The target was the UPF0235 protein NIS_1507 from Campylobacterota.

Target sequence: MWYKIEDDQVHMFIKAQPNASKNKIAGILGDSLKIAIKAPAVEGAANKELVKFLSKTFKVAKSDIVFASGETSKRKHIVMPYNKKIDDFIKELTQ

Starting nanobody, numbered sequentially along the chain: QVQLQESGGGLVQAGGSLRLSCAASGSGVIIGDMGWYRQAPGKEREFVAGITFFGDTKYADSVKGRFTISRDNAKNTVYLQMNSLKPEDTAVYYCAVEAGLSYGDGLDDPKTYDYWGQGTQVTVSS

The two are predicted to dock like this:
């Protein structure tokens, strides 16, 4: 499962794809949400752009988006506050 | 890869209604923005209506109040309810979809859309 909800937070397991022409949530691949990132494949740049993209997409402050693990890996574990926008996304996508 | 299946076109008298449908299929792909364009003979293709993944909509001025766009994300299907049809609405109607979810900007920019349907004819007789 690419997400779990725990203690009013959403945990997302993200496969970031740098060097994209546009930021977008591309699809689900196994236990990961694929996200294309308009940033070079340099760890700090891709992670910063990913946080910015998630913040705008889900209406969550950048400071509330936390890497639980995976800052240097292909599969990232990100935690952020669960809200209505995230709930709508999950409901519209999964069922 | 995404395949689009349009349906619902046809011949209708002025004042009548039609409902267009377009189902998008493809494994593992999230469908972002979806929209409808139309092209009358001798005219450029023009934006009709668009809708984001989250349901925000935009309409061309010529169809506001008469047309309603909606979507069913479980079926990856977009609909266009066309009411109070006029002869000027006669055109081939094209479904368009974006592969992936991004910001909901640019619903009326044709470069937003990655896949386009083959079109369905709508003919409104007077």
């Amino acid at each position: 499962m690419w997400y779990k909800i725990e203690d009013d937070q959403v945990h997302m397991f993200i496969k970031a794809q740098p060097n994209a022409s546009k930021n977008k949530i591309a699809g689900i691949l196994g236990d990961s949400l694929k996200i294309a990132i308009k940033a070079p494949a340099v760890e700090g740049a891709a992670n910063k752009e990913l946080v910015k993209f998630l913040s705008k997409t889900f209406k969550v402050a950048k400071s509330d988006i936390v890497f639980a693990s995976g800052e240097t890996s292909k599969r990232k574990h990100i935690v952020m506050p669960y809200n209505k926008k995230i709930d709508d996304f999950i409901k519209e996508l999964t069922q | 890869q995404v395949q689009l299946q349009e349906s619902g076109g046809g011949l209708v008298q002025a004042g009548g209604s039609l409902r267009l449908s377009c189902a998008a299929s493809g494994s593992g792909v999230i469908i972002g923005d979806m929209g409808w364009y139309r092209q009358a003979p001798g005219k450029e293709r023009e934006f009709v209506a668009g809708i984001t993944f989250f349901g925000d909509t935009k309409y061309a001025d010529s169809v506001k109040g008469r047309f309603t766009i909606s979507r069913d994300n479980a079926k990856n299907t977009v609909y266009l309810q066309m009411n109070s049809l006029k002869p000027e609405d006669t055109a081939v109607y094209y479904c368009a979809v974006e592969a992936g979810l991004s910001y909901g900007d640019g619903l009326d920019d044709p470069k937003t859309y990655d896949y386009w349907g083959q079109g369905t004819q709508v003919t409104v007789s007077s």

All structures and binding outcomes described here were predicted by computation, and none was measured.

Once phenylalanine was put in place of the binder's Ile30, in CDR1, the predicted interaction was strengthened. Isoleucine had rested against the target's Gly27 and Leu93 and formed a backbone hydrogen bond with Ala26. The ring gave up that bond but lay against the target's helical Phe89, Glu92 and Leu93, suggesting that a larger nonpolar group suited this site. This candidate became the baseline.

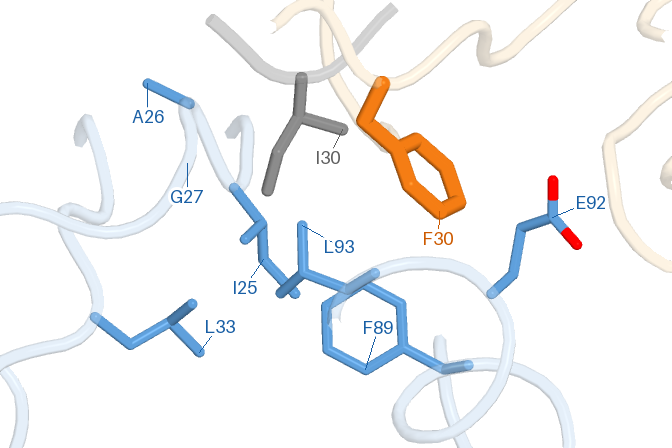
Phenylalanine (orange) in place of Ile30 (gray), with target residues including Ala26, Phe89, Glu92 and Leu93 in blue. These views use one predicted model apiece and draw its polar contacts as dashes; the description keeps to bonds found in a majority of the models.

Isoleucine in place of Phe30, with glutamate in place of Phe54 in CDR2, was predicted to be very unfavorable for binding. The pose shifted, and position 30 returned to the target's Gly27 and Leu93. Phe54 had lain against the target's Thr57, Phe58 and Lys85, whereas glutamate made only a salt bridge to Lys85. An exposed charge pair probably could not compensate for the loss of both rings.

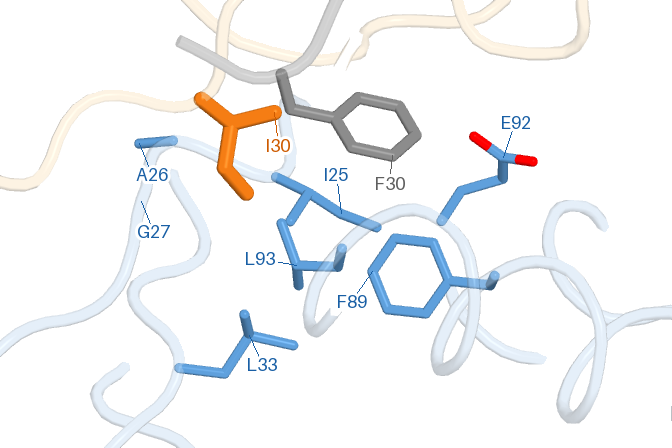
Isoleucine in place of Phe30, near the target's Gly27, Phe89 and Leu93.

A candidate with lysine in place of Asp114, in CDR3, was compared with the baseline, and its predicted binding was judged far worse. Aspartate had formed a salt bridge with the target's Lys24, while lysine found no stable partner. The charge reversal presumably turned attraction into repulsion.

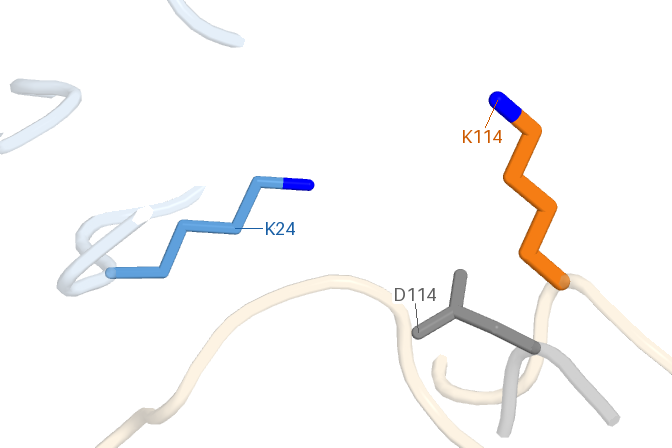
Lysine in place of Asp114, with the target's Lys24.

With tyrosine in place of Ser102 and proline in place of Asp114, the modelled interaction was severely undermined. No reliable complex was obtained, so the new contacts were unknown. Serine had grazed the target's Lys22, Asn23, Lys24 and Phe53, where a ring may not have fitted, and proline could not replace the salt bridge to Lys24. Either could have been responsible.

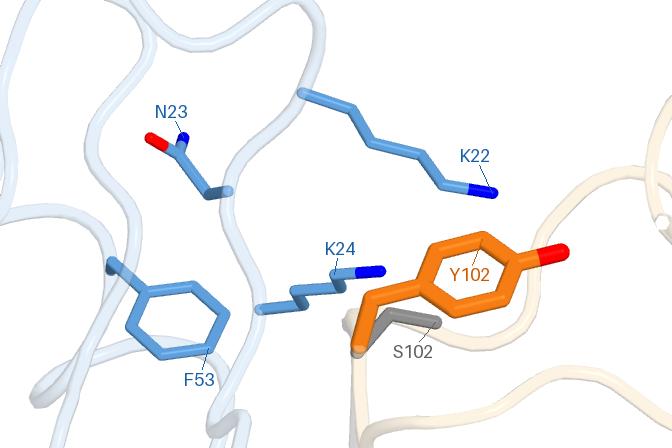
Tyrosine in place of Ser102, with the target's Lys22, Asn23, Lys24 and Phe53.

The computed effect of serine in place of Thr112 was about neutral. Both residues only brushed the target's Lys22, so the lost methyl group apparently mattered little. The baseline was retained.

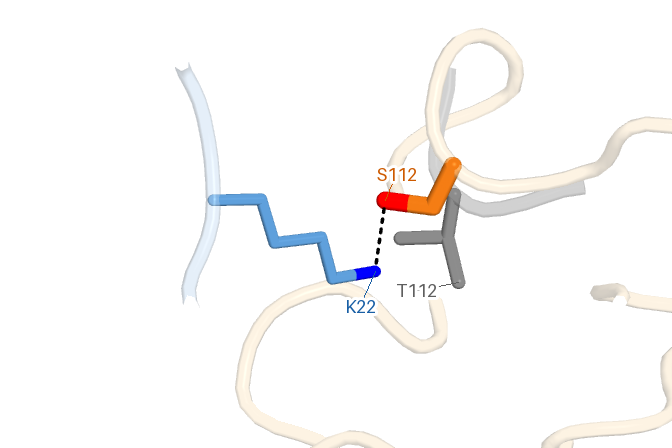
Serine in place of Thr112, beside the target's Lys22.

A candidate carrying isoleucine in place of Leu101 and glycine in place of Ser102, both in CDR3, was predicted to bind better. Position 101 kept its backbone hydrogen bond to the target's Ile25 but lost its packing against Ile25, Thr57, Phe58 and Phe89. Glycine, like serine, made only glancing contact. Meanwhile, the binder's Phe30 moved from the target's Phe89 and Glu92 toward Ile25 and Ala26, regaining the backbone bond to Ala26. The pair may have let both loops settle along this strand, although their contributions could not be separated. Both were carried into the new baseline.

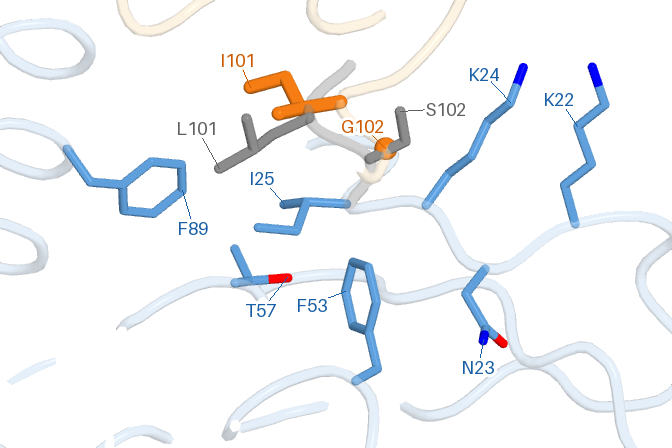
Isoleucine in place of Leu101 and glycine in place of Ser102, near the target's Asn23, Lys24, Ile25 and Phe89.

Once proline was put in place of Phe54 and threonine in place of Ile101, the predicted interaction was greatly weakened. In a shifted pose, position 54 kept the target's Lys85 but exchanged Phe89 for Lys59, and threonine bonded to the backbone of Asn23 instead of Ile25. The binder's Phe30 also lost its bond to Ala26, so the pairing with the target's strand appeared to have come undone.

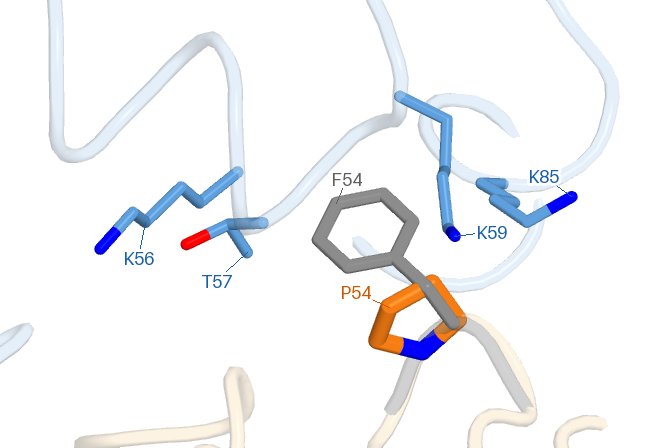
Proline in place of Phe54, with the earlier binder laid onto the new pose, near the target's Thr57, Lys59 and Lys85.

Methionine in place of Phe30, together with leucine in place of the binder's Phe53 in CDR2, had an unfavorable predicted effect. Phe30 had occupied a site formed by the target's Ile25, Ala26, Gly27, Ile28, Leu33 and Leu93. Methionine retained Ile25, Gly27 and Leu93, without the backbone bond. At position 53, leucine kept the target's Glu92 but lost Phe89 and Leu93. Both replacements were nonpolar, which suggested that shape also mattered.

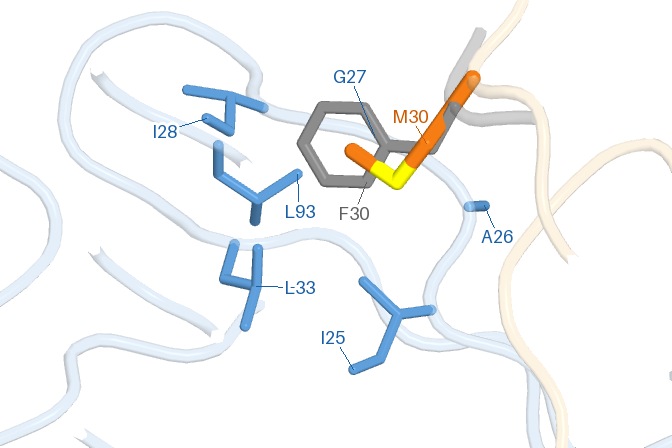
Methionine in place of Phe30, among the target's Ile25, Gly27, Ile28, Leu33 and Leu93.

The candidate with tryptophan in place of Phe30 and leucine in place of Glu98, in CDR3, was judged worse in predicted binding. Tryptophan preserved most of the packing but lost the backbone bond to the target's Ala26, perhaps because its bulk displaced the loop. Glu98 had lain along the target's Lys24 and formed a salt bridge with it, whereas uncharged leucine scarcely reached it.

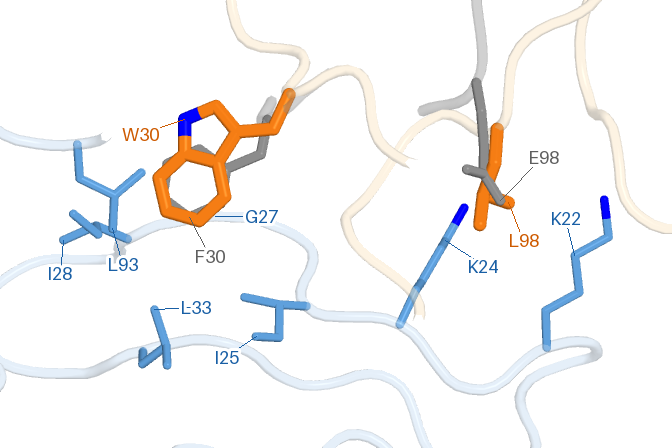
Tryptophan in place of Phe30 and leucine in place of Glu98, with the target's Lys24, Ile25, Ile28 and Leu93.

When isoleucine was put in place of the binder's Phe53 and aspartate in place of Phe54, the modelled interaction was strongly undermined. Isoleucine lost the target's Phe89 and Leu93 and only skimmed Glu92. Aspartate traded packing against Lys85 and Phe89 for a salt bridge to Lys85. The target's helix thus lost the nonpolar cover that both rings had provided, a likely cause of the decline.

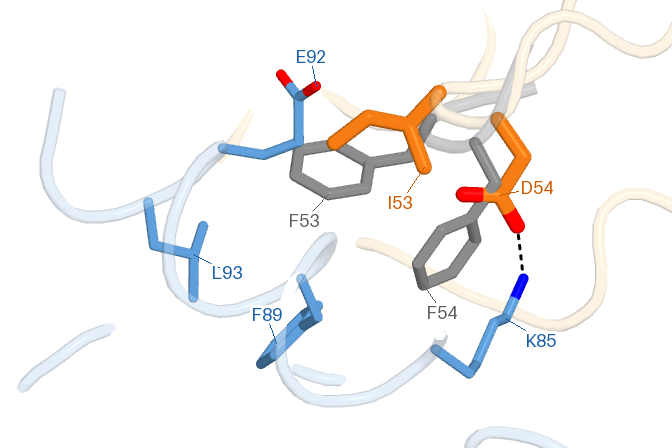
Isoleucine in place of Phe53 and aspartate in place of Phe54, facing the target's Lys85, Phe89, Glu92 and Leu93.

Tryptophan in place of Glu98, with glutamine in place of Asp114, was computed to be highly unfavorable. Both acids had formed salt bridges with the target's Lys24. Tryptophan lay against Lys22 and Lys24, and glutamine hardly met Lys24, leaving its charge without either partner. The binder's Phe30 also lost its bond to the target's Ala26. Packing against these lysines seemed a poor substitute for complementary charge.

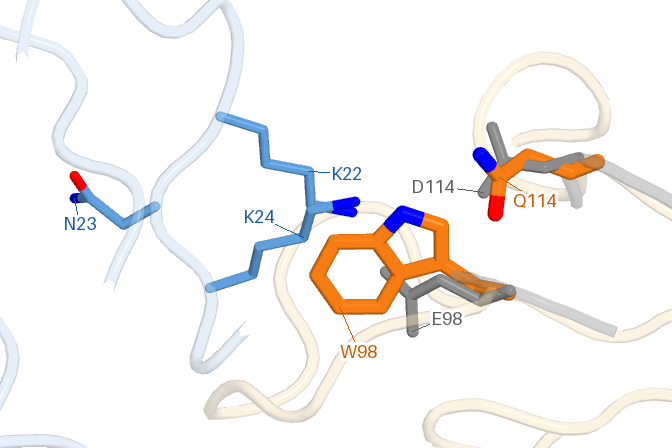
Tryptophan in place of Glu98 and glutamine in place of Asp114, near the target's Lys22, Asn23 and Lys24.

Set against the baseline, a candidate with tyrosine in place of Phe30 and lysine in place of Gly100 was expected to bind far worse. It yielded no dependable pose. Gly100, in CDR3, had sat lightly against the target's Lys24, Ile25 and Ala26, where a long cationic side chain might have been crowded or repelled. Tyrosine added a hydroxyl at the nonpolar site of Phe30, but neither explanation could be checked against contacts.

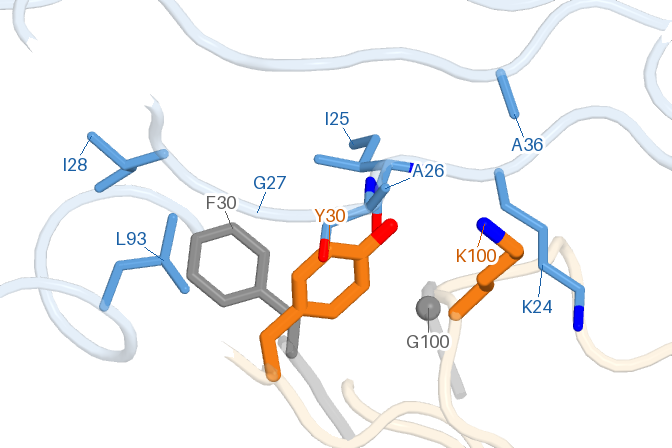
Tyrosine in place of Phe30 and lysine in place of Gly100, laid onto the earlier pose, near the target's Lys24, Ile25, Ala26 and Leu93.

Once tyrosine was introduced in place of both Phe30 and Asp105, the predicted interaction was much weakened. Tyr30 kept the target's Gly27, Ile28 and Leu93 but lost Ile25, Leu33 and the bond to Ala26, possibly because its hydroxyl resisted burial. Asp105 had been in marginal contact with the target's Lys56, and its replacement made no lasting contact. The binder's Glu98 also switched from the target's Lys24 to Lys22.

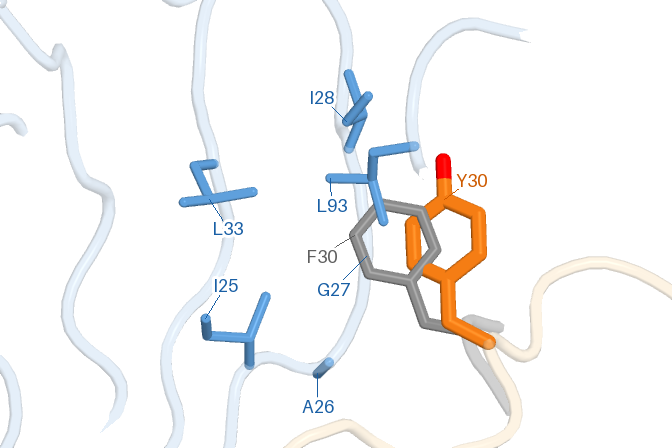
Tyrosine in place of Phe30, among the target's Ile25, Ala26, Ile28, Leu33 and Leu93.

The predicted effect of leucine in place of Ile101, with glutamate in place of Lys111, was strongly unfavorable. Leucine kept the backbone bond to the target's Ile25 and regained packing against Ile25 and Phe89, but the binder's Phe30 lost Ile28, Leu33 and its bond to Ala26. Leucine may have competed with that ring for space. Position 111 only grazed the target's Lys22 with either charge, so the contacts did not explain its role.

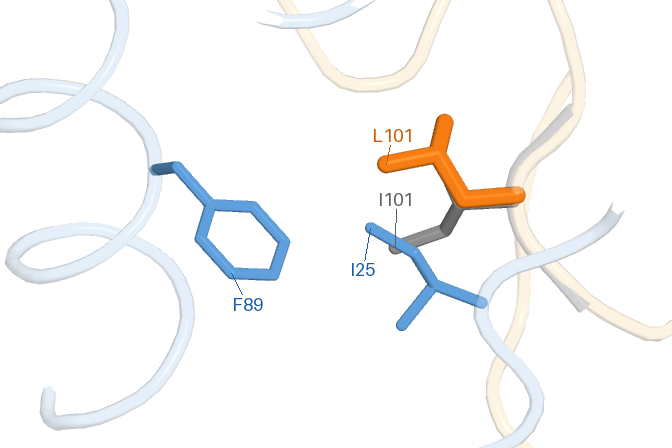
Leucine in place of Ile101, with the target's Ile25 and Phe89.

A candidate with tyrosine in place of the binder's Phe53 was judged far worse in modelled binding. The ring still met the target's Phe89 and Glu92 but no longer Leu93, and the binder's Phe30 lost Leu33 and the bond to Ala26. Since only a hydroxyl had been added, this site probably had little tolerance for extra length or polarity.

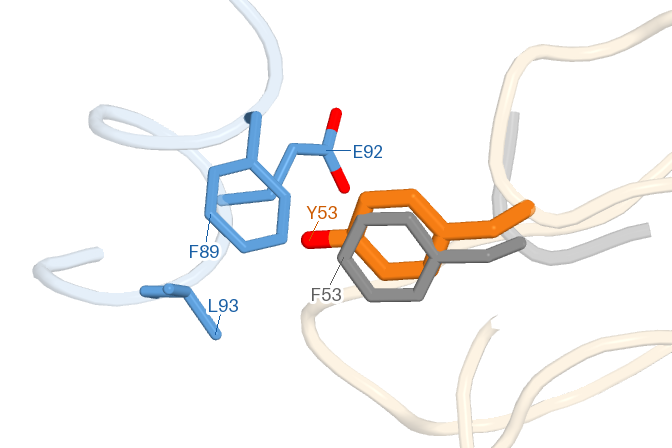
Tyrosine in place of Phe53, against the target's Phe89, Glu92 and Leu93.

With proline in place of Val29 and tryptophan in place of Phe54, the predicted interaction was strengthened. Proline, like valine, only brushed the target's Ala26, although it may have stiffened CDR1. Tryptophan kept the target's Lys85 and Phe89 and added Phe58, plausibly because its broader ring spanned both helices. Neither substitution was tested alone, and both entered the baseline.

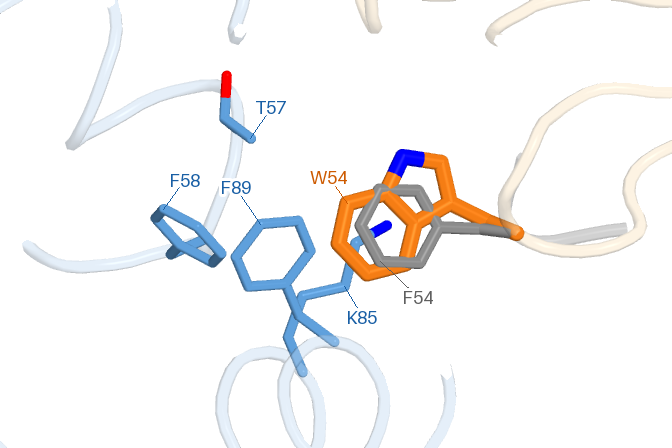
Tryptophan in place of Phe54, with the target's Thr57, Phe58, Lys85 and Phe89.

Aspartate in place of Trp54, with tryptophan in place of Tyr103 in CDR3, was predicted to be very unfavorable. Aspartate again offered only a salt bridge to the target's Lys85, giving up Phe58 and Phe89. Trp103 still lay against the target's Phe53 and Lys56 but hydrogen bonded to Thr57 instead of Asn23. The lost packing at position 54 was the more evident cost, though it was not isolated.

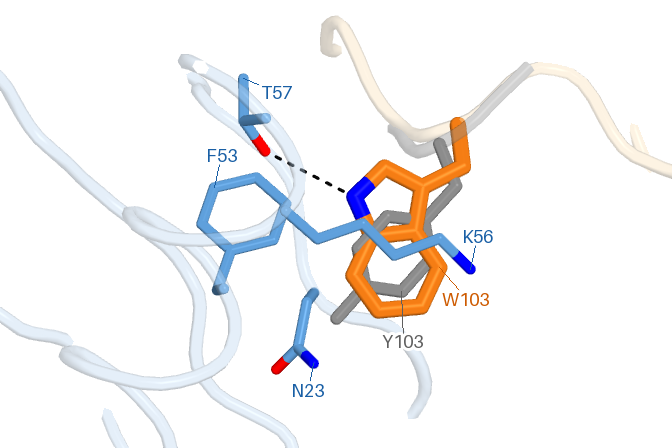
Tryptophan in place of Tyr103, with the target's Asn23, Phe53, Lys56 and Thr57.

The candidate with alanine in place of Gly102 was compared with the baseline, and its computed binding was far worse. Both residues made only slight contact around the target's Asn23 and Lys24. However, the binder's Tyr103 lost its bond to the target's Asn23, and Glu98 moved from Lys24 to Lys22. Even a methyl group may have disturbed a loop conformation that glycine allowed.

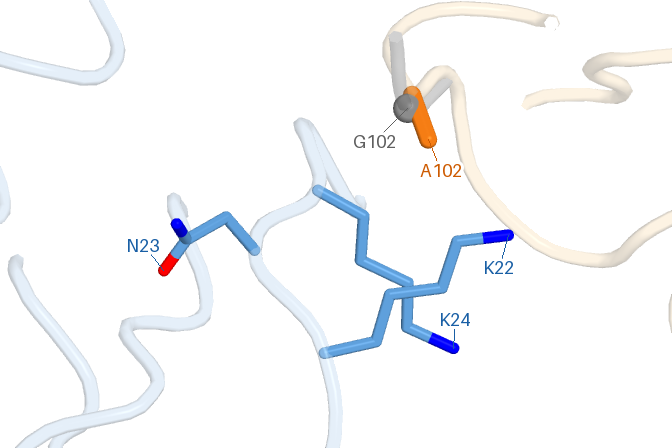
Alanine in place of Gly102, beside the target's Lys22, Asn23 and Lys24.

The best design overall therefore carried Pro29, Phe30, Trp54, Ile101 and Gly102. It was predicted to bind far better than the starting nanobody, with a confidently modelled interface.

Final sequence: QVQLQESGGGLVQAGGSLRLSCAASGSGPFIGDMGWYRQAPGKEREFVAGITFWGDTKYADSVKGRFTISRDNAKNTVYLQMNSLKPEDTAVYYCAVEAGIGYGDGLDDPKTYDYWGQGTQVTVSS

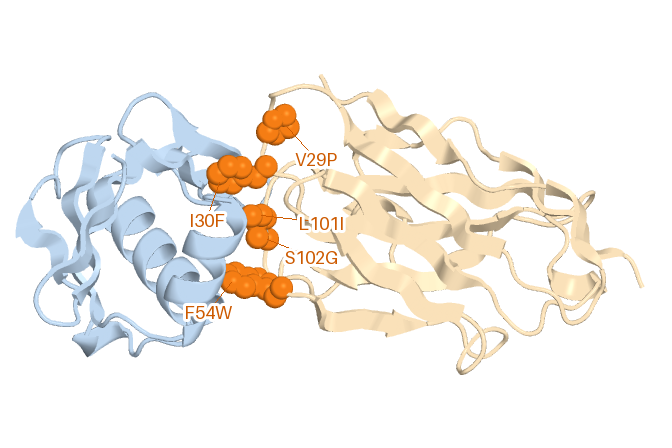
The final complex, with the target in pale blue, the binder in pale orange and the side chains that differ from the start as orange spheres.

Taken together, the predictions favored three aromatic residues on the binder. Phenylalanine at position 30 filled the site around the target's Ile25, Ile28, Leu33 and Leu93, phenylalanine at 53 covered Phe89, Glu92 and Leu93, and tryptophan at 54 spanned Phe58, Lys85 and Phe89. They also favored backbone hydrogen bonds from the binder's Phe30 and Ile101 to the target's Ala26 and Ile25, glycine at 102, and acids at 98 and 114 to pair with the target's Lys24. The binder's Tyr103, against the target's Asn23, Phe53 and Lys56, and its framework Asn73, bonded to Glu92, supported this arrangement.

The clearest things to avoid, each tested alone, were a hydroxyl on the ring at 53, a positive charge at 114 and even a small side chain at 102. Evidence from paired substitutions also weighed against acids or proline at 54, aliphatic residues at 53, loss of the acid at 98, and any of the tested alternatives to phenylalanine at 30.